Client: The target is the sulfur carrier protein ThiS from Pseudomonas: MIELHINGEAHRLPQPCTLGELLQRLDLQQRRVAAELNGWVIPRSQHGACVLADGDRLELVHAIGGG

The starting nanobody is: QVQLVESGGGLVQAGGSLRLSCAVSGRISSRLFVGWFRQAPGKEREFVAGILLRYGVTYVADSAKGRFTISRDNAKNSVYLQMDSLKPEDTALYYCAASSEGSSNDDIPEENYDYWGQGTQVTVSS

Here is the predicted structure of the unmutated complex.
Amino acid sequence: MIELHINGEAHRLPQPCTLGELLQRLDLQQRRVAAELNGWVIPRSQHGACVLADGDRLELVHAIGGG
Amino acid sequence: QVQLVESGGGLVQAGGSLRLSCAVSGRISSRLFVGWFRQAPGKEREFVAGILLRYGVTYVADSAKGRFTISRDNAKNSVYLQMDSLKPEDTALYYCAASSEGSSNDDIPEENYDYWGQGTQVTVSS
Repeated sequence: MIELHINGEAHRLPQPCTLGELLQRLDLQQRRVAAELNGWVIPRSQHGACVLADGDRLELVHAIGGG
Repeated sequence: QVQLVESGGGLVQAGGSLRLSCAVSGRISSRLFVGWFRQAPGKEREFVAGILLRYGVTYVADSAKGRFTISRDNAKNSVYLQMDSLKPEDTALYYCAASSEGSSNDDIPEENYDYWGQGTQVTVSS
């Protein structure tokens, strides 16, 4: 139904989902992951309300401390 | 191709509230980011808050956290800045601005905004 590009690879989902739901499906919900949607970093507190759309580009990066 | 019209500015006593509005018209990208900037007398213009219009994801500067809230009305293509607990140092000319391109994980730099409103004055008396 929708197609996402996650870290440069195509993923197809039967229906739209939130960023939070996607991270759960990828077994990343318990990890410190920074998510960048179409070039914008999405705050972790808002992952659950951010509904992904067809053609969205998502970059997922493990947030390693220190800066 | 995108037009921004601010409203809602005015004079208010310290501790009071104002709601600024930004009406967005023209060719509205599905990836449009709308932000508020302000410039106080003698200071550089600074980011206050912004929102990804399609997704509703918000960003608020440290100086505004806990006092200012940004929101949108999808039906009207409008963005609102609710300003509570106003202080005299919030006195500034407030600008609505829009960017159709994503940012590179940094603070949202002013040069990435392609469209700017004319500004609305907020004056907070002590």

Where does it sit?

Consultant: On a mostly loop surface of the target, from L37 to R57, numbering each chain sequentially. All three binder CDRs reach target W40 or N38, and CDR2 extends to Q46, C50 and D56. Every structure and outcome here is computed, not measured.

Client: The first variant is Y55H+Y59W+S103G. In CDR2, Y55 contacts target L37 and C50 and hydrogen-bonds to N38 and D56, while Y59 meets P43 and bonds to the V41 backbone. In CDR3, S103 pairs with the G39 backbone and touches W40.

Consultant: Predicted binding is improved, making this the incumbent. H55 keeps L37 and D56 and pairs backbones with target V51. W59 lies against W40 and P43, G103 only grazes the target, and binder R54 gains A53. Backbone pairing and broader aromatic packing may both help, but the credit is shared.

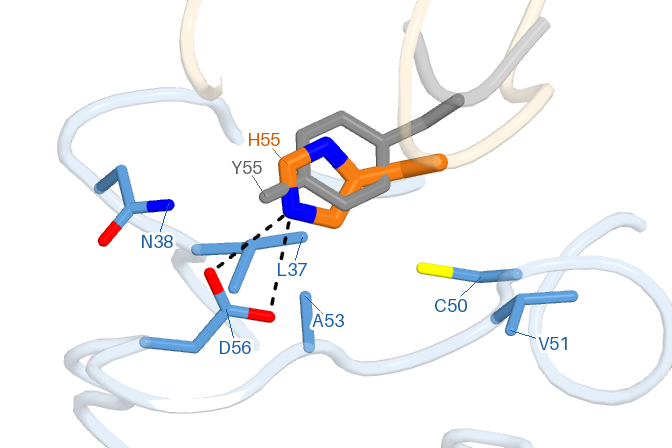
Y55H near target L37, V51 and D56, with the old side chain gray, the new orange and the target blue. Here and below, any dashes link polar atoms that lie close in one sampled model; the discussion ignores those that don't recur across predictions.

Client: What about H55F+G102R? H55 holds target L37, V51 and D56; CDR3's G102 brushes N38 and W40.

Consultant: The calculation strongly disfavors it and yields no reliable pose. Phenylalanine cannot supply the side-chain bond to D56, though the bulky arginine could also be responsible.

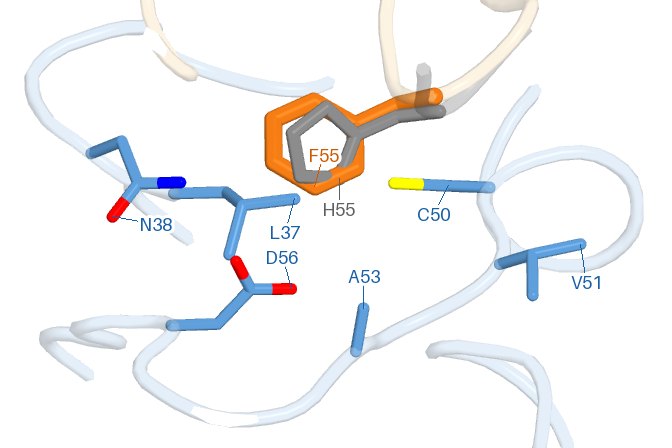
H55F near target L37, V51 and D56.

Client: And H55Y+G103S+N105L? Beside H55's contacts, G103 skims target N38 to W40, and N105 skims W40 and V41.

Consultant: Predicted binding is reduced. Y55 bonds to target N38 and D56, S103 pairs with V41, and L105 meets W40. However, the V51 pairing disappears, as do the R54–A53 and W59–W40 contacts across the interface, perhaps outweighing those gains.

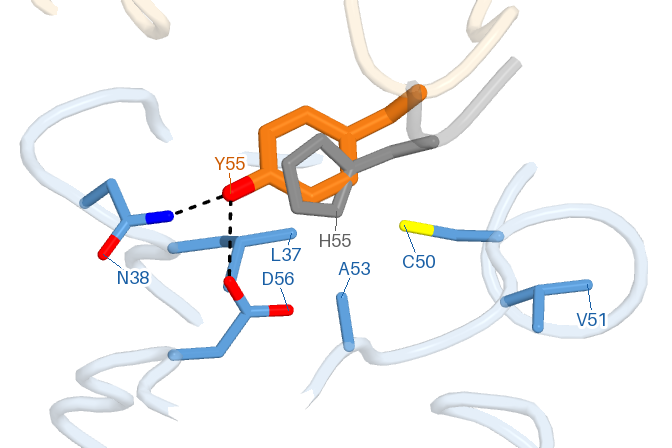
H55Y with target N38, V51 and D56.

Client: Next is T58Y+I108L. CDR2's T58 has a backbone hydrogen bond with target Q46; CDR3's I108 hardly reaches W40.

Consultant: The pair is predicted to stabilize the complex and is carried forward. Y58 keeps the bond and lays its ring against Q46, while L108 settles on W40. Either added packing contact could account for the gain.

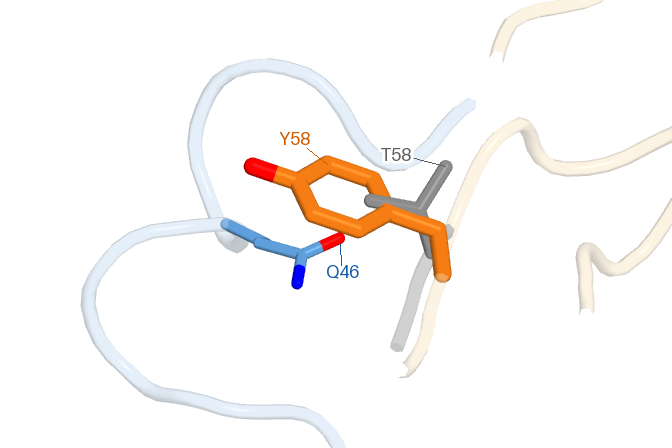
T58Y beside target Q46.

Client: What does G103M do, where glycine just skirts target G39 and W40?

Consultant: Predicted binding is unchanged, so the incumbent stays. M103 rests on W40 and forms a backbone hydrogen bond with it, but these contacts bring no evident benefit.

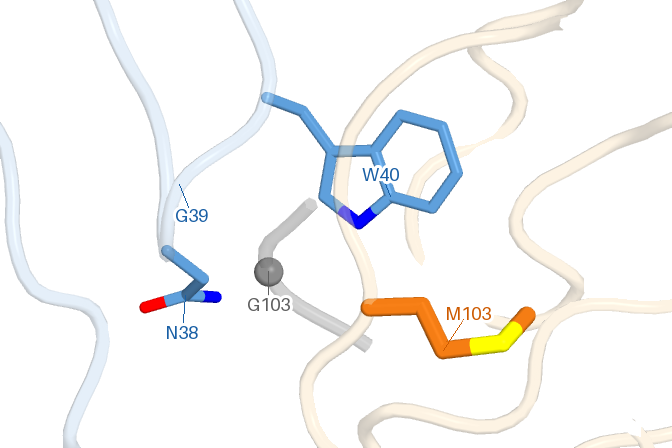
G103M near target G39 and W40.

Client: How about F33N+R54K? CDR1's F33 lies on target W40, and CDR2's R54 on A53.

Consultant: It is inferior by the score. N33 still meets W40, K54 scarcely reaches A53, and binder H55 loses its V51 pairing. Giving up an aromatic partner for tryptophan may cost something, as may loosening CDR2.

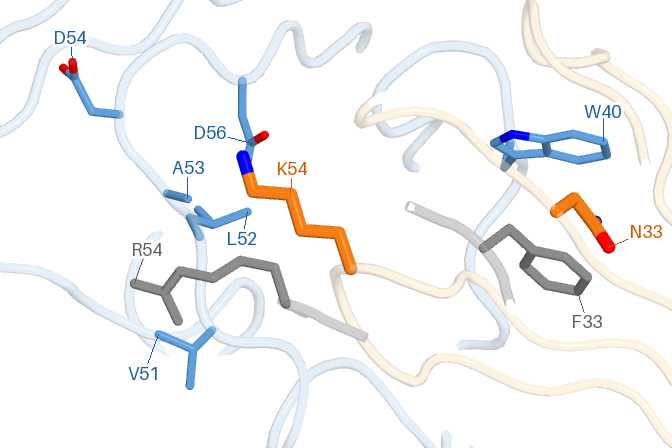
F33N and R54K with target W40, V51 and A53.

Client: And Y58F+G102L? Y58 is against target Q46, and G102 is marginally near N38 and W40.

Consultant: The calculation finds them level, and the incumbent remains. F58 keeps both Q46 interactions, suggesting that the hydroxyl is dispensable. L102 reaches W40 without apparent gain.

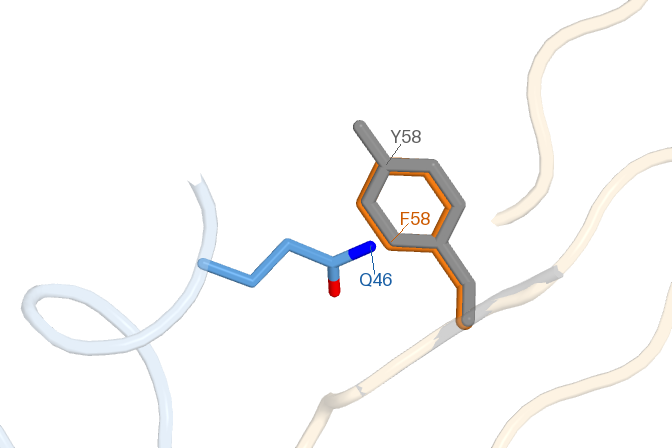
Y58F beside target Q46.

Client: What of R54Y, where arginine leans on target A53?

Consultant: It is favored by the calculation and becomes the incumbent. Y54 covers both V51 and A53. A flat ring probably suits these nonpolar side chains better than a flexible, charged one.

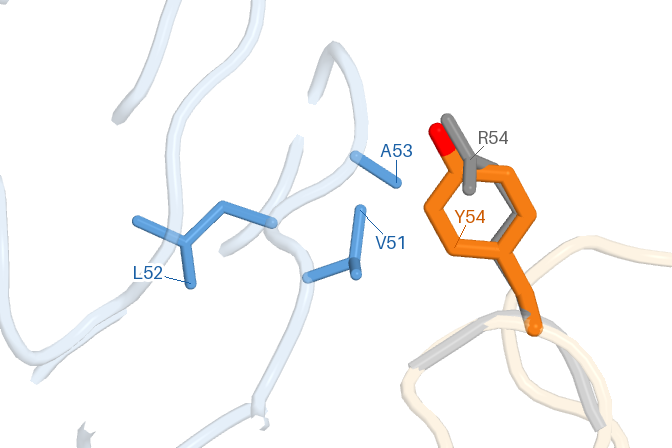
R54Y near target V51, L52 and A53.

Client: Then S99T, at a CDR3 serine with no lasting target contact?

Consultant: Predicted binding is unchanged, and the change is dropped. Threonine also stays clear of the target, so its extra methyl presumably has nothing to meet.

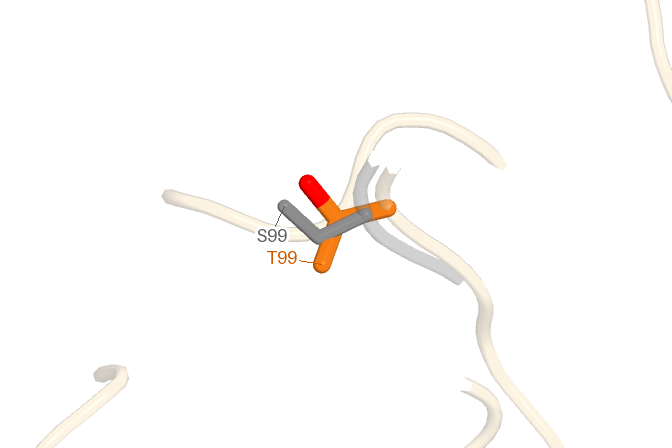
S99T, with no target residue close enough to draw.

Client: And E101R+P109R? Neither CDR3 residue touches the target consistently.

Consultant: It ties with the incumbent, which stays. R101 grazes target W40, R109 makes no steady contact, and binder D107 now meets W40. The added positive charge seems to find no partner.

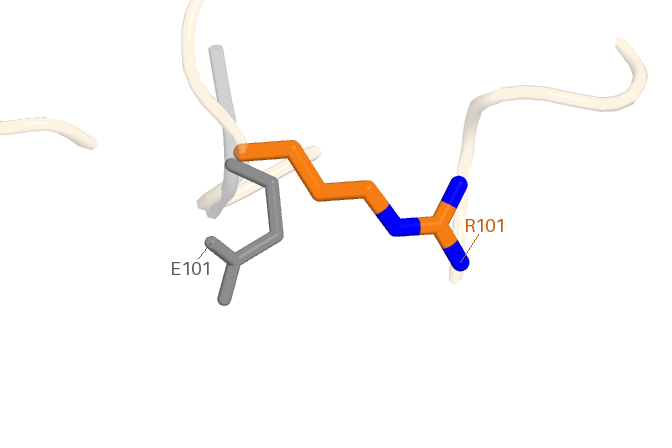
E101R, with no target residue near enough to show.

Client: What about R31K+S99T+E101R? CDR1's R31 contacts target N38 and hydrogen-bonds to it and the G55 backbone; the other two lack stable contacts.

Consultant: The calculation shows no real difference, so nothing is kept. K31 still touches N38 without either bond, T99 stays away, and R101 brushes W40. Those bonds may contribute little.

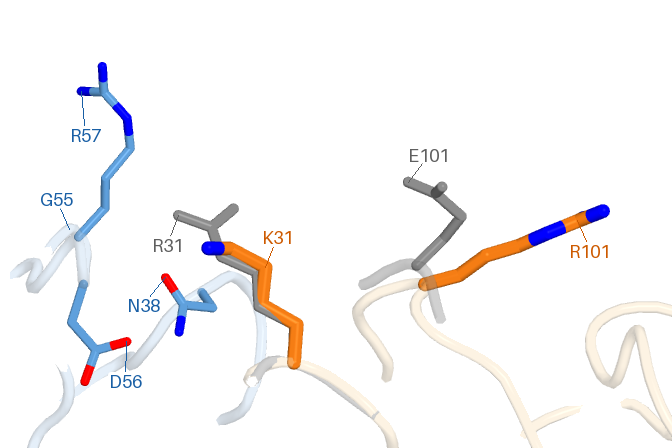
R31K and E101R with target N38, G55 and R57.

Client: How does H55Y fare alone, given histidine's contacts with target L37, V51 and D56?

Consultant: Predicted binding is sharply reduced. Tyrosine touches L37, C50 and D56 and bonds to N38 and D56, yet loses the V51 pairing. This isolates position 55: the smaller histidine probably lets the backbones meet, which extra side-chain contacts cannot replace.

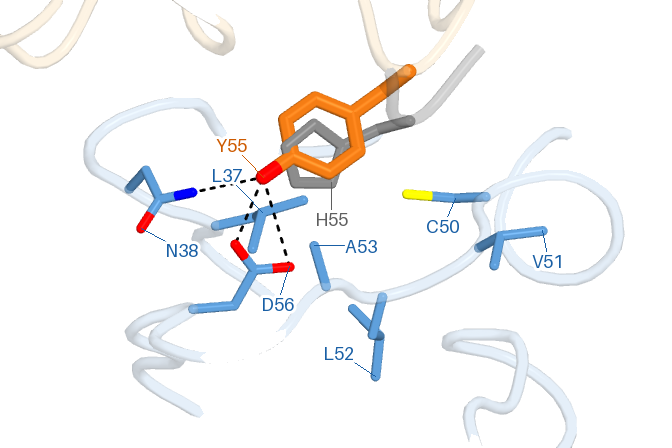
H55Y among target L37, N38, C50, V51 and D56.

Client: And Y54R+H55Y? Y54 covers target V51 and A53, next to H55's backbone pairing.

Consultant: It is far inferior by the score. R54 only grazes A53, and Y55 again lacks the V51 pairing, although binder G103 now pairs with target G39. The loss is consistent with both single changes.

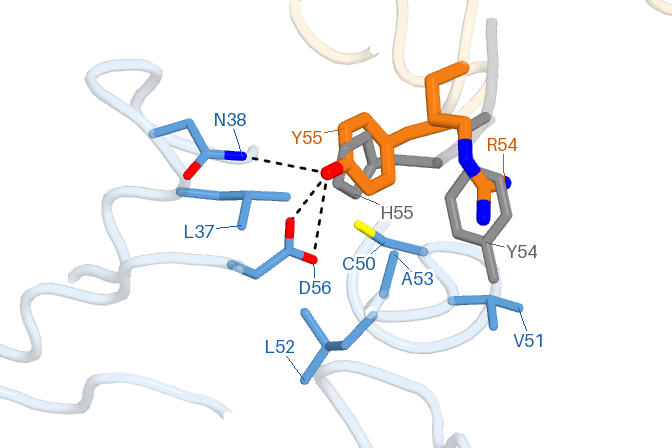
H55Y and Y54R near target V51, A53 and D56.

Client: What about R31K+P109R, with R31 bonded to target N38 and G55, and P109 off the interface?

Consultant: Predicted binding is about the same, leaving the incumbent in place. K31 barely reaches N38, R109 has no steady partner, and binder N105 bonds to the target's V41 backbone. Again, R31's bonds look expendable.

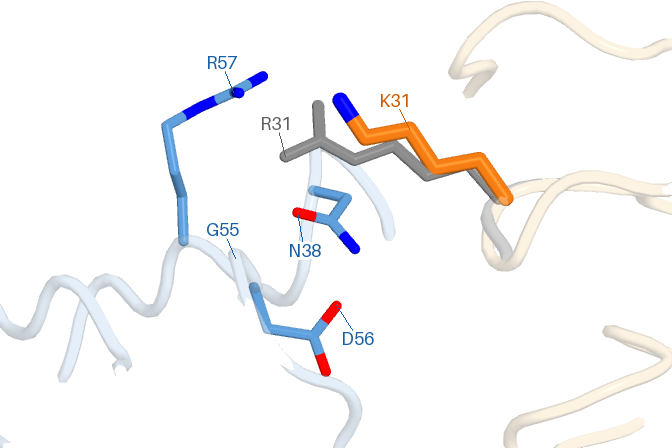
R31K near target N38, G55 and R57.

Client: And L52I+H55F? CDR2's L52 sits on target W40, and H55 engages L37, V51 and D56.

Consultant: It is predicted to destabilize the complex greatly, with no trustworthy pose. Both F55 variants share this result, which casts suspicion on losing histidine, though isoleucine's branching may contribute.

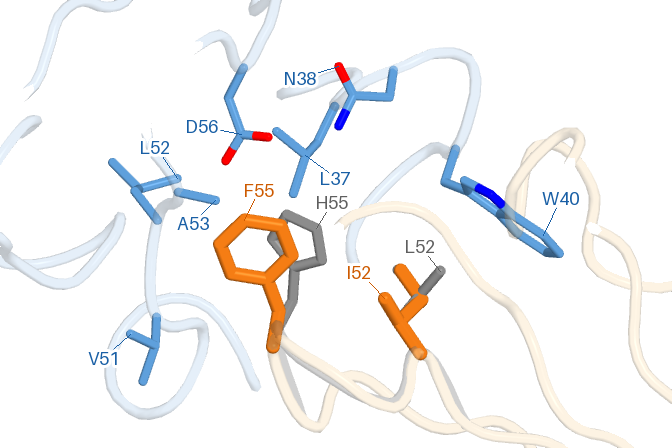
H55F and L52I laid onto the earlier design's pose, with target W40, V51 and D56.

Client: What of L52F+G103N? Binder L52 rests on target W40; G103 skims N38 to W40.

Consultant: The calculation heavily disfavors it. F52 still contacts W40, N103 grazes it, and binder N105 bonds to the target's V41 backbone. These contacts do not explain the drop, and neither change is isolated.

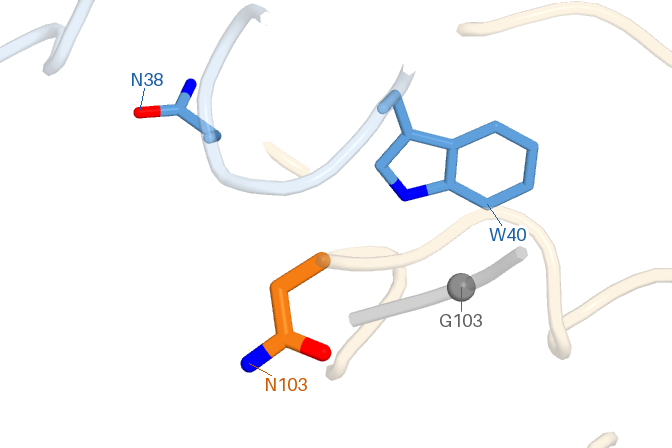
G103N near target N38 and W40, with the old binder laid onto the new pose.

Client: Which design comes out best?

Consultant: R54Y+Y55H+T58Y+Y59W+S103G+I108L, far superior to the start by the score and with a confidently predicted interface: QVQLVESGGGLVQAGGSLRLSCAVSGRISSRLFVGWFRQAPGKEREFVAGILLYHGVYWVADSAKGRFTISRDNAKNSVYLQMDSLKPEDTALYYCAASSEGGSNDDLPEENYDYWGQGTQVTVSS

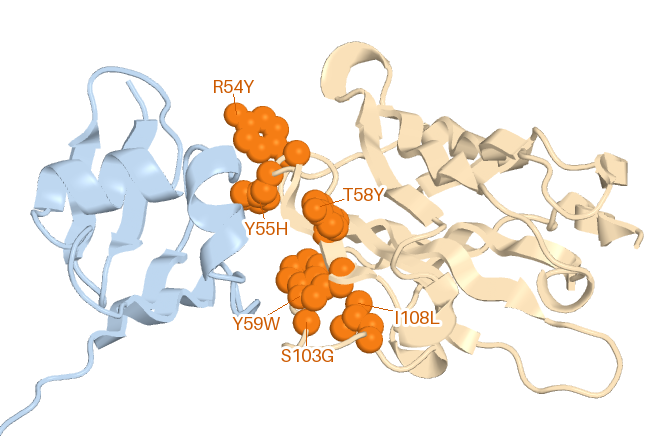
The final complex, target pale blue and binder pale orange, with side chains that differ from the start as orange spheres.

Client: So what does this target want?

Consultant: The predictions favor an interface led by CDR2. The clearest preferences are histidine at 55, pairing with the target's V51 backbone and bonding to D56, and tyrosine at 54, covering V51 and A53. Target Q46 accommodates either aromatic tried at 58, while binder V57 meets I42 and C50. Target W40 is surrounded by the binder's aromatic and aliphatic F33, L52, W59 and L108, though their separate contributions are unresolved.

Extra CDR3 bulk or positive charge brings no consistent predicted gain. The calculations argue against tyrosine at 55 and, less cleanly because other changes accompany them, against phenylalanine there or replacing binder F33 or L52.